# Variants of a nanobody against a Coriobacteriales acylphosphatase

The target is an acylphosphatase from Coriobacteriales, with the sequence: MLTYDRRWEKGAAVDGTGDGGNRLERYRMSFGGRCQGVGFRYTSADIAGRVGLSGWVRNEDDGTVSMELQGTPSQVVLFMKLLEHAYERFPWRYTVEAMDSVEPDPEDRSFRIVYR

The starting binder is a nanobody (VHH) of 120 residues: QWQLVESGGGLVQAGGSLRLSCTASGFIFKIYARGWYRQTAGNEREWVALIFSGGFIMYADSVKGRFTISRDNAKNTVYLQMNSLKPEDTAVYYCTAYASSGPYEIPEYWGQGTPVTVSS

The site centres on the target helix that runs from Pro73 to His85, where the hydrophobic Val76, Val77, Leu78 and Met80 give way to the charged Lys81 and Glu84. It also takes in Glu88 in the following loop, the strand residues Val96 and Met99, and an N-terminal stretch that includes Tyr4, Trp8 and Asp19.

All structures and binding outcomes described here are computed rather than measured. Each round compares one variant with the parent, meaning the best design up to that point. Numbering is sequential along each chain and follows no antibody scheme.

## The three CDRs and the target helix

Round 1 makes the mutation Tyr32Ser in CDR1, and its predicted outcome is a gain in binding to the target. The starting design cannot be placed reliably on the target, whereas the variant takes up a defined position, with Ser32 just grazing target Lys81 and Glu84. Since the serine contributes so little contact, the benefit probably comes from removing an aromatic ring too bulky for this approach to the helix. Tyr32Ser is carried forward.

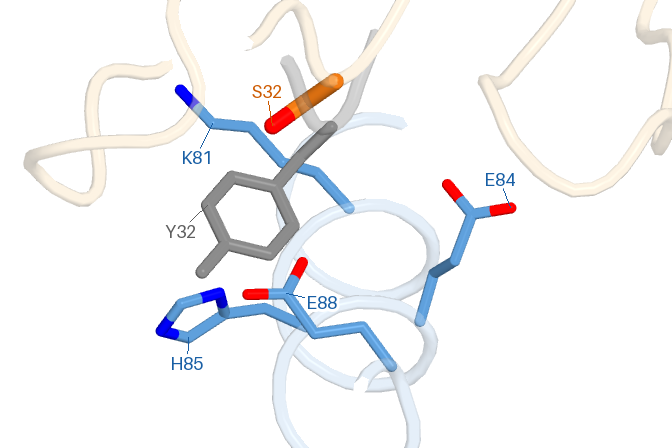
Tyr32Ser beside target Lys81, Glu84, His85 and Glu88, with the old side chain in gray, the new one in orange and target residues in blue. Dashes in these pictures mark polar contacts in a single prediction; a bond that most other predictions lack is treated as absent in the text.

Upon Met58Phe in CDR2, in round 2, the complex is predicted to form far less readily. In the parent, Met58 lies against target Val76, Val77 and Met99, but with phenylalanine no dependable arrangement of the two proteins emerges. Both side chains are hydrophobic, which points to shape as the cause: a flexible methionine can follow an uneven surface that a rigid ring may not fit. Met58 is retained.

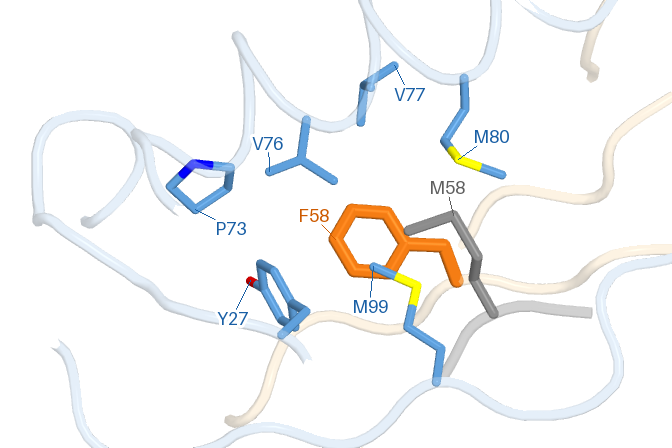
Met58Phe with target Pro73, Val76, Val77, Met80 and Met99.

In the Ser101Gly variant of round 3, the modelled association with the target is weaker than in the parent. This CDR3 serine has no persistent partner on the target, so direct contacts do not explain why the variant lacks a well-defined binding mode. One possibility is that glycine, with its greater backbone freedom, loosens the loop. The mutation is set aside.

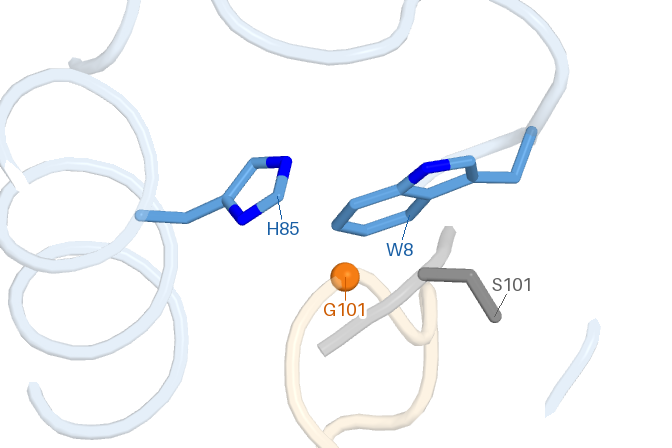
Ser101Gly in the binder, with target Trp8 and His85.

The computed outcome of Ser53Asp in CDR2, in round 4, is a loss of binding. Ser53 forms a hydrogen bond with target Glu84 in the parent, and the variant has no reliable placement. An aspartate side chain normally cannot donate a hydrogen bond, and it brings a negative charge close to the glutamate, making repulsion a likely cause. The parent still carries Tyr32Ser alone.

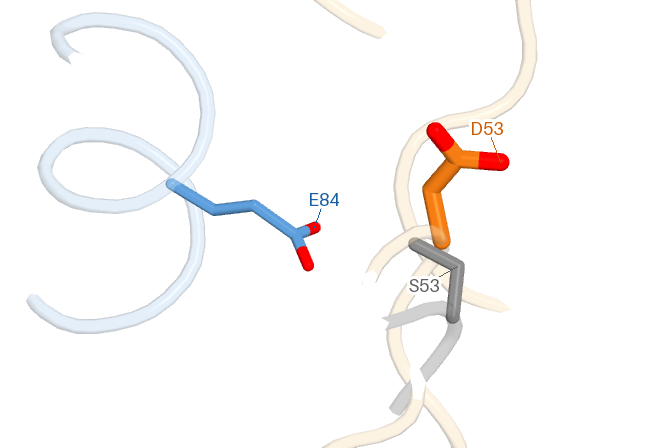
Ser53Asp beside target Glu84.

## CDR1 and the surroundings of target Lys81

Upon Ala33Val, in round 5, the complex is predicted to form far more readily. Ala33 makes no lasting contact with the target, whereas Val33 rests against target Lys81. Lysine has a long hydrocarbon stem beneath its charged tip, and the extra methyl groups of valine plausibly reach it.

The binder also shifts, bringing its Glu46 against target Asp19, its Trp47 against target Val77 and its Ser101 against target His85. In exchange, binder Met58 leaves target Met99, and binder Glu108 gives up a salt bridge with target Lys81. The gain may therefore reflect the new seating as well as the added local contact. The design with Tyr32Ser+Ala33Val becomes the parent.

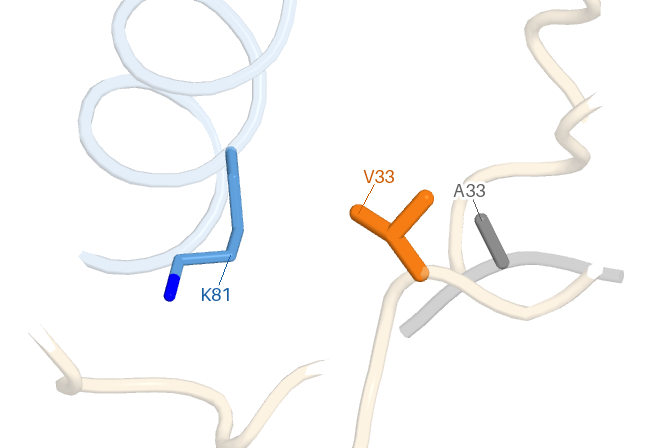
Ala33Val beside target Lys81.

In the Val33Gln variant of round 6, binding is expected to be much weaker than in the parent. Glutamine only brushes target Lys81, and the binder moves. Its Phe52 trades target Val77 for Glu84 and its Met58 returns to target Met99, while its Glu46 and Glu105 part from target Asp19 and Gln75, respectively. Taken together, the residues tried at position 33 suggest that alanine is too short and glutamine too long or too polar. Val33 stays.

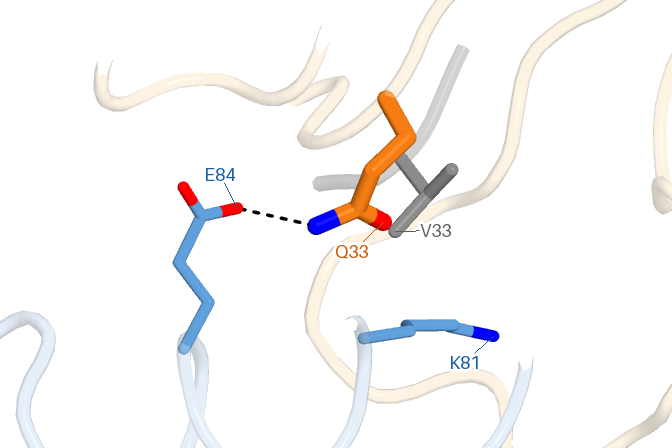
Val33Gln with target Lys81 and Glu84.

The predicted outcome of Ile28Val, in round 7, is no real change in binding. Neither side chain engages the target consistently, so the removal of one carbon presumably matters little. A shift in the complex separates binder Glu46 from target Asp19, which suggests that this contact between like charges is dispensable. The parent keeps Ile28.

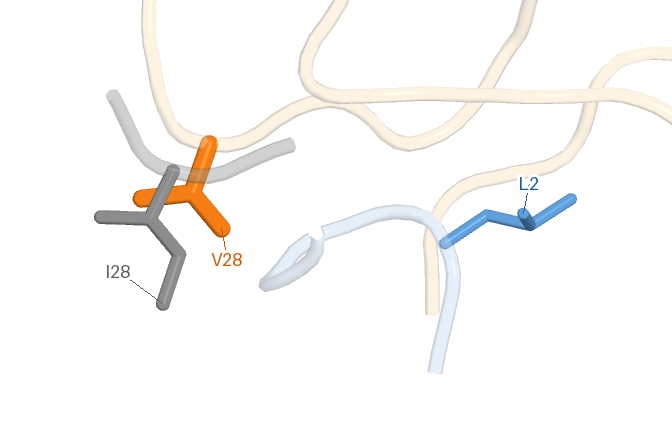
Ile28Val with target Leu2.

## CDR3, target Tyr4 and the start of the helix

Upon Glu108Trp, in round 8, the modelled complex forms far less readily. Glu108 lies against target Tyr4 in the parent, but the tryptophan finds no stable partner. As the binder shifts, its Met58 gains target Met99, but its Trp47 leaves target Val77, its Glu46 leaves target Asp19, and its Ser53 loses a backbone hydrogen bond to target Glu84. The large ring appears to disturb the seating of the whole domain, and it is not adopted.

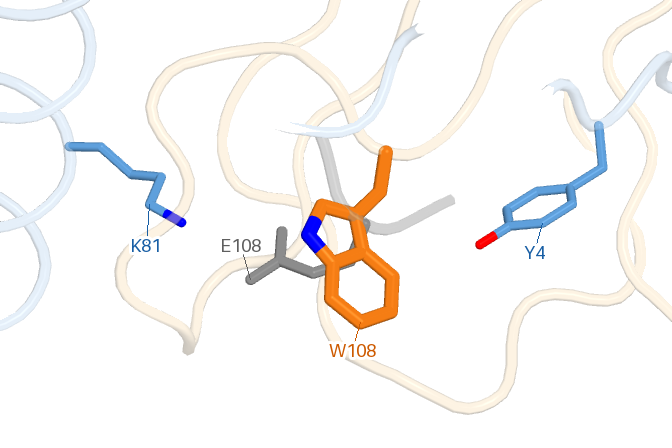
Glu108Trp with target Tyr4 and Lys81.

In the Glu105His variant of round 9, the predicted hold on the target is much weaker than in the parent. Histidine touches target Ser74, Gln75 and Leu78 just as glutamate does, so the local contacts do not account for the result. Elsewhere, binder Glu46 loses target Asp19 and binder Trp47 loses target Val77. The ring may be accommodated only at the expense of that more distant hydrophobic packing. Glu105 is kept.

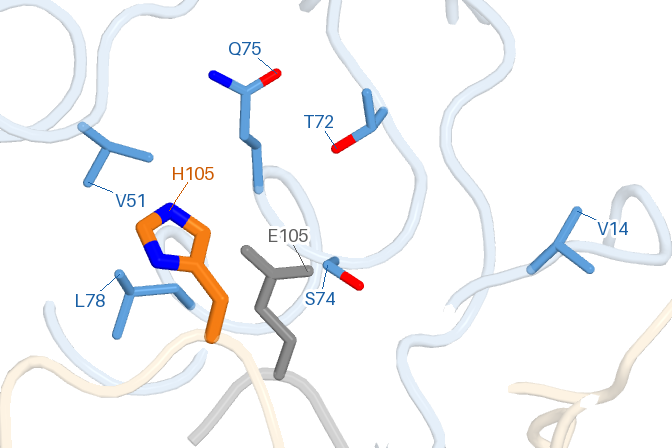
Glu105His with target Thr72, Ser74, Gln75 and Leu78.

The computed outcome of Glu108Ile, in round 10, is a large loss of binding. The contact with target Tyr4 disappears, isoleucine establishes nothing lasting in its place, and the nanobody docks in a different way. Isoleucine is much smaller than tryptophan, so bulk alone is unlikely to explain both results at this position. What the mutations share is the replacement of a carboxylate by a hydrophobic group. The parent is unchanged.

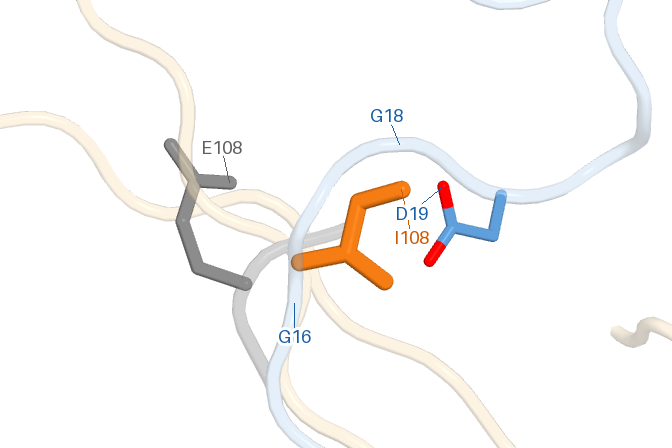
Glu108Ile with target Gly16, Gly18 and Asp19, the old binder being laid onto the new pose.

## CDR2 along the helix and neighbouring strand

Upon Gly54Asp, in round 11, the complex is expected to form far less readily. The backbone of Gly54 makes a hydrogen bond to target Glu84 in the parent, while the variant settles into no clear position. As with Ser53Asp, a carboxylate enters the turn that holds this target glutamate. Charge repulsion is a reasonable inference, although crowding may contribute, and Gly54 remains.

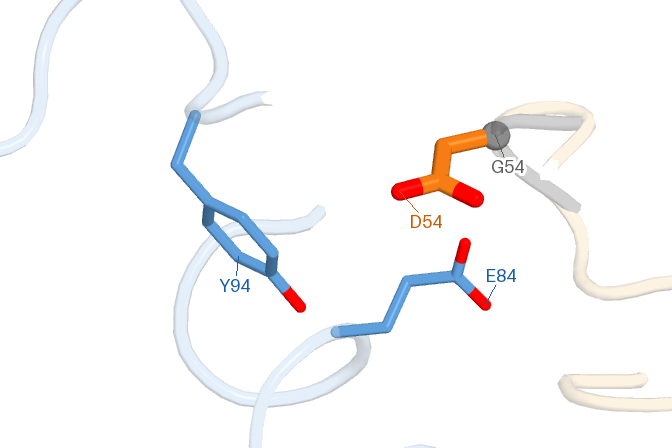
Gly54Asp with target Glu84 and Tyr94, the variant being laid onto the parent's pose.

In the Phe56Thr variant of round 12, modelled binding is weaker than in the parent. Phe56 spans target Met80, Val96 and Met99, a hydrophobic patch shared between helix and strand, and threonine reaches only Val96. In the shifted complex, binder Met58 picks up target Met99 and binder Glu46 loses target Asp19. A small polar residue seems unable to cover the patch as the ring does, so Phe56 is retained.

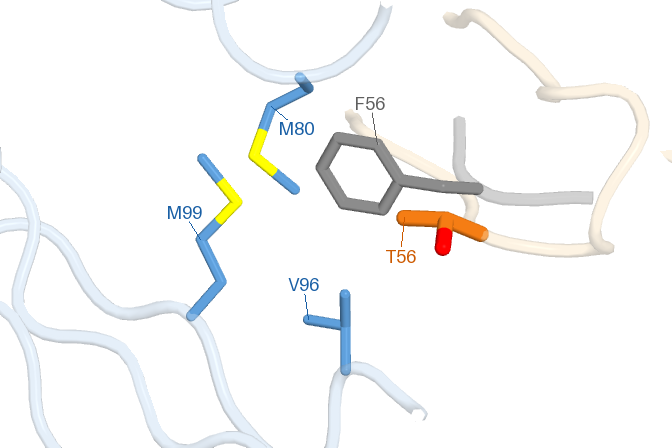
Phe56Thr with target Met80, Val96 and Met99.

The predicted outcome of Phe52Met, in round 13, is a severe loss of binding. Phe52 sits at the middle of the site, against target Val77, Met80 and Lys81, and with methionine the binder can no longer be positioned with any certainty. A broad, rigid face probably suits this part of the helix better than a thin, flexible chain. The opposite exchange is also costly at binder position 58, so these two hydrophobic residues are not interchangeable in either place. Phe52 stays.

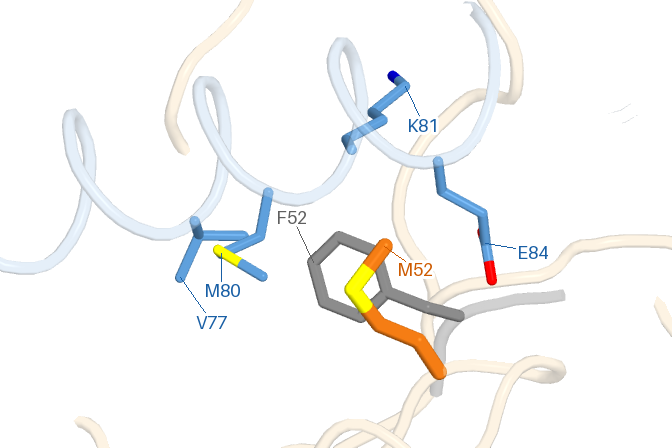
Phe52Met with target Val77, Met80, Lys81 and Glu84.

## Charged and polar positions around the hydrophobic centre

Upon Glu108Phe in CDR3, in round 14, the complex is computed to form far less readily. Phenylalanine could in principle stack on target Tyr4, which the parent's glutamate touches, but the variant yields no trustworthy binding mode. All three hydrophobic replacements thus fare poorly. This suggests that the charge or polarity of Glu108 matters even without its earlier salt bridge to target Lys81, and the glutamate is kept.

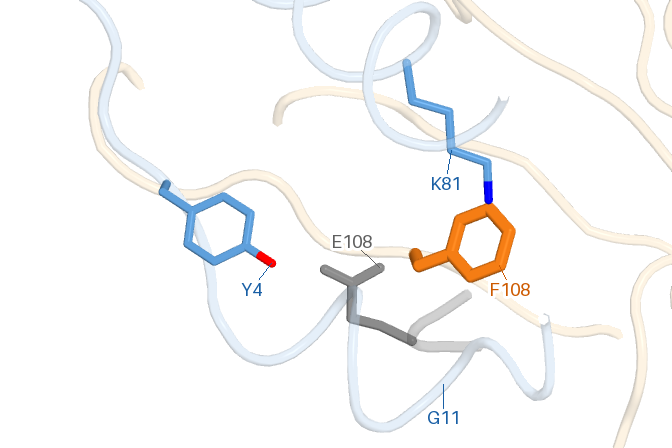
Glu108Phe with target Tyr4, Gly11 and Lys81.

In the Lys30His variant of round 15, the predicted association is weaker than in the parent. Lys30, in CDR1, forms a salt bridge with target Glu88, whereas the shorter and mostly uncharged histidine holds no regular contact. The binder shifts, so that its Phe52 moves from target Val77 to Glu84, its Met58 meets target Met99, and its Asp61 forms a hydrogen bond with the target's own Ser101. Binder Glu46 leaves target Asp19, and binder Ser53 loses its backbone bond to target Glu84. The new contacts apparently do not make up for the missing ion pair, and Lys30 remains.

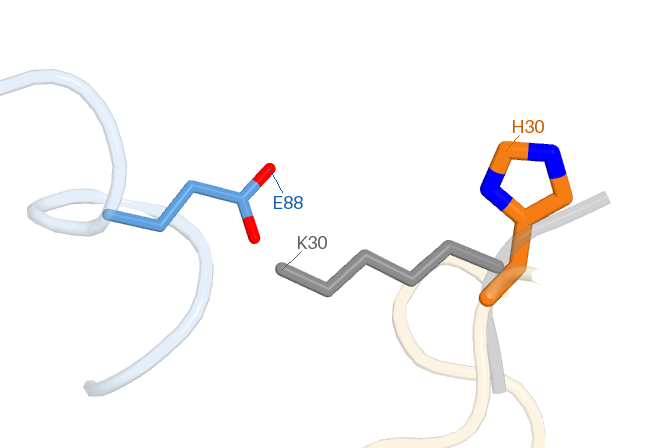
Lys30His beside target Glu88.

The expected outcome of Gly54Ser in CDR2, in round 16, is no appreciable change in binding. The binder adjusts its position, and serine forms a hydrogen bond with target Glu84, as the glycine backbone does in the parent. Position 54 can therefore accept a small neutral side chain, which supports the view that aspartate is penalised for its charge or its greater size. With no clear advantage, the serine is not carried forward.

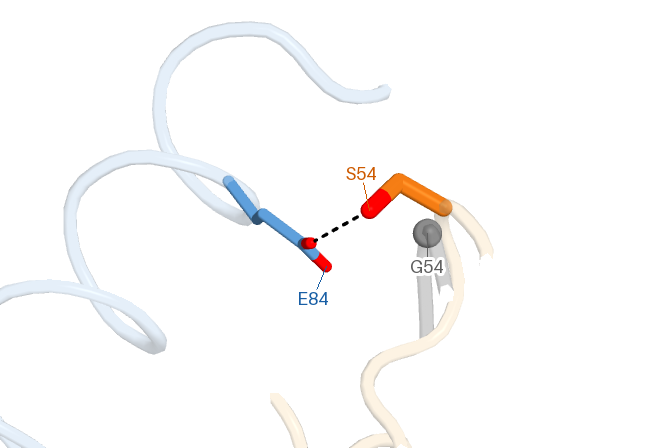
Gly54Ser beside target Glu84.

## CDR3 along the length of the helix

Upon Glu105Asp, in round 17, the complex is predicted to form much less readily. Aspartate keeps the charge and still meets target Ser74 and Leu78, but it is one methylene shorter and no longer touches Gln75. Binder Ile106 gains a contact with target Trp8, while binder Glu46 loses target Asp19 and binder Ser53 its backbone bond to target Glu84. The shorter chain may hold its charge where uncharged atoms would pack better. The mutation is not kept.

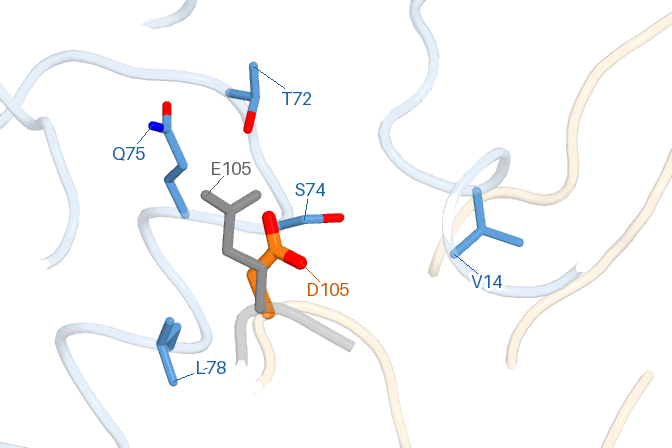
Glu105Asp with target Thr72, Ser74, Gln75 and Leu78.

In the Ser101Leu variant of round 18, computed binding is about as strong as in the parent. Leucine lies against target His85, as serine does. The accompanying shift adds a hydrogen bond from binder Ser100 to that histidine and brings binder Met58 to target Met99, while binder Glu46, Phe52 and Ser53 lose their respective contacts with target Asp19, Val77 and Glu84. These gains and losses seem to balance, and the parent retains Ser101.

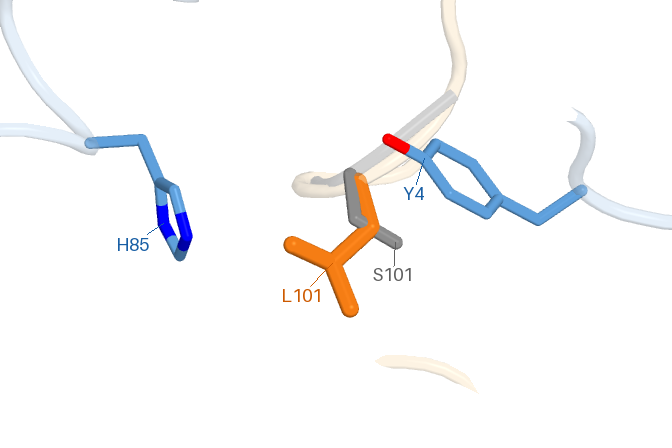
Ser101Leu with target Tyr4 and His85, the old binder being laid onto the new pose.

The predicted outcome of Glu105Thr, in round 19, is essentially unchanged binding. Threonine preserves the contacts with target Ser74, Gln75 and Leu78, and the shift costs only the contact of binder Glu46 with target Asp19. Neither negative charge nor a long side chain therefore seems necessary here. What may distinguish glutamate and threonine from histidine and aspartate is that they cover this patch without breaking the binder's other contacts with the helix. Glu105 stays in place.

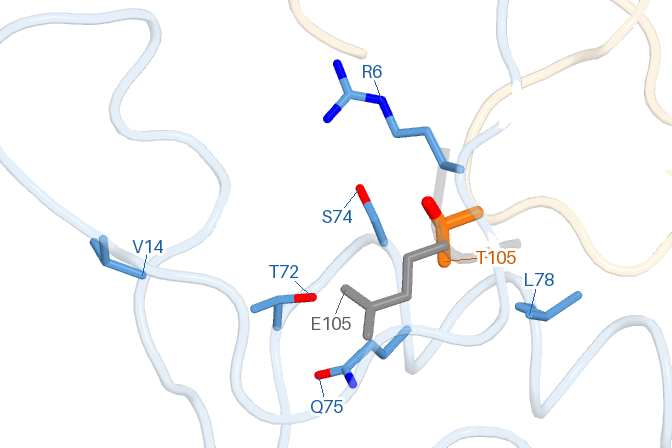
Glu105Thr with target Thr72, Ser74, Gln75 and Leu78.

## The interface as a whole

The highest-ranked design of the series carries Tyr32Ser+Ala33Val. It has a well-defined modelled interface and is predicted to bind far better than the starting nanobody.

Its sequence is: QWQLVESGGGLVQAGGSLRLSCTASGFIFKISVRGWYRQTAGNEREWVALIFSGGFIMYADSVKGRFTISRDNAKNTVYLQMNSLKPEDTAVYYCTAYASSGPYEIPEYWGQGTPVTVSS

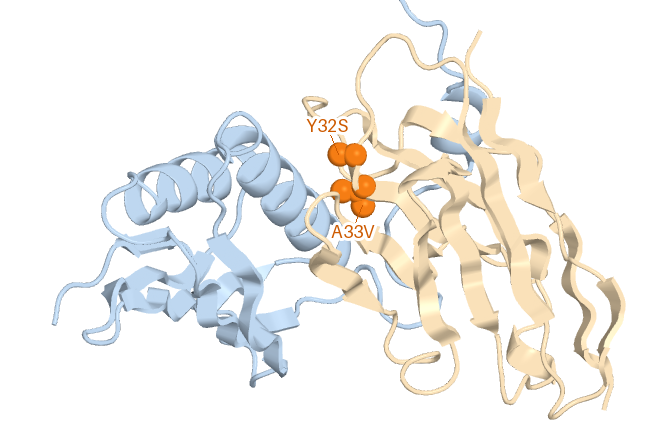
The whole final complex, with the target in pale blue, the binder in pale orange and the side chains changed by Tyr32Ser+Ala33Val as orange spheres.

The predictions favor a binder that covers the hydrophobic face of the target helix with closely matched shapes. Binder Trp47, Leu50, Phe52, Met58 and Tyr98 gather around target Val77, and binder Phe56 extends the cover to target Met80, Val96 and Met99. Among the residues compared, aromatic rings are preferred at binder positions 52 and 56, and a flexible methionine at 58. Target Lys81 is best met by a compact hydrophobic valine at binder position 33 with a small neighbour at 32, while the backbone of binder Ala99 and Gly102 offers it hydrogen bonds.

Around this centre, the favored binder has small neutral residues at 53 and 54 facing target Glu84, a lysine at 30 for target Glu88, a glutamate at 108 beside target Tyr4, and glutamate or threonine at 105 against the start of the helix. Its Trp2, Arg45, Tyr109 and Trp110 also meet the target's N-terminal stretch, although no round tests them. There is some latitude at binder position 28, which accepts valine, and at 101, which accepts leucine, though glycine there is disfavored in an earlier parent. The predictions weigh against tyrosine at binder position 32, glutamine at 33, aspartate at 53 or 54, histidine at 30, histidine or aspartate at 105, and hydrophobic side chains at 108.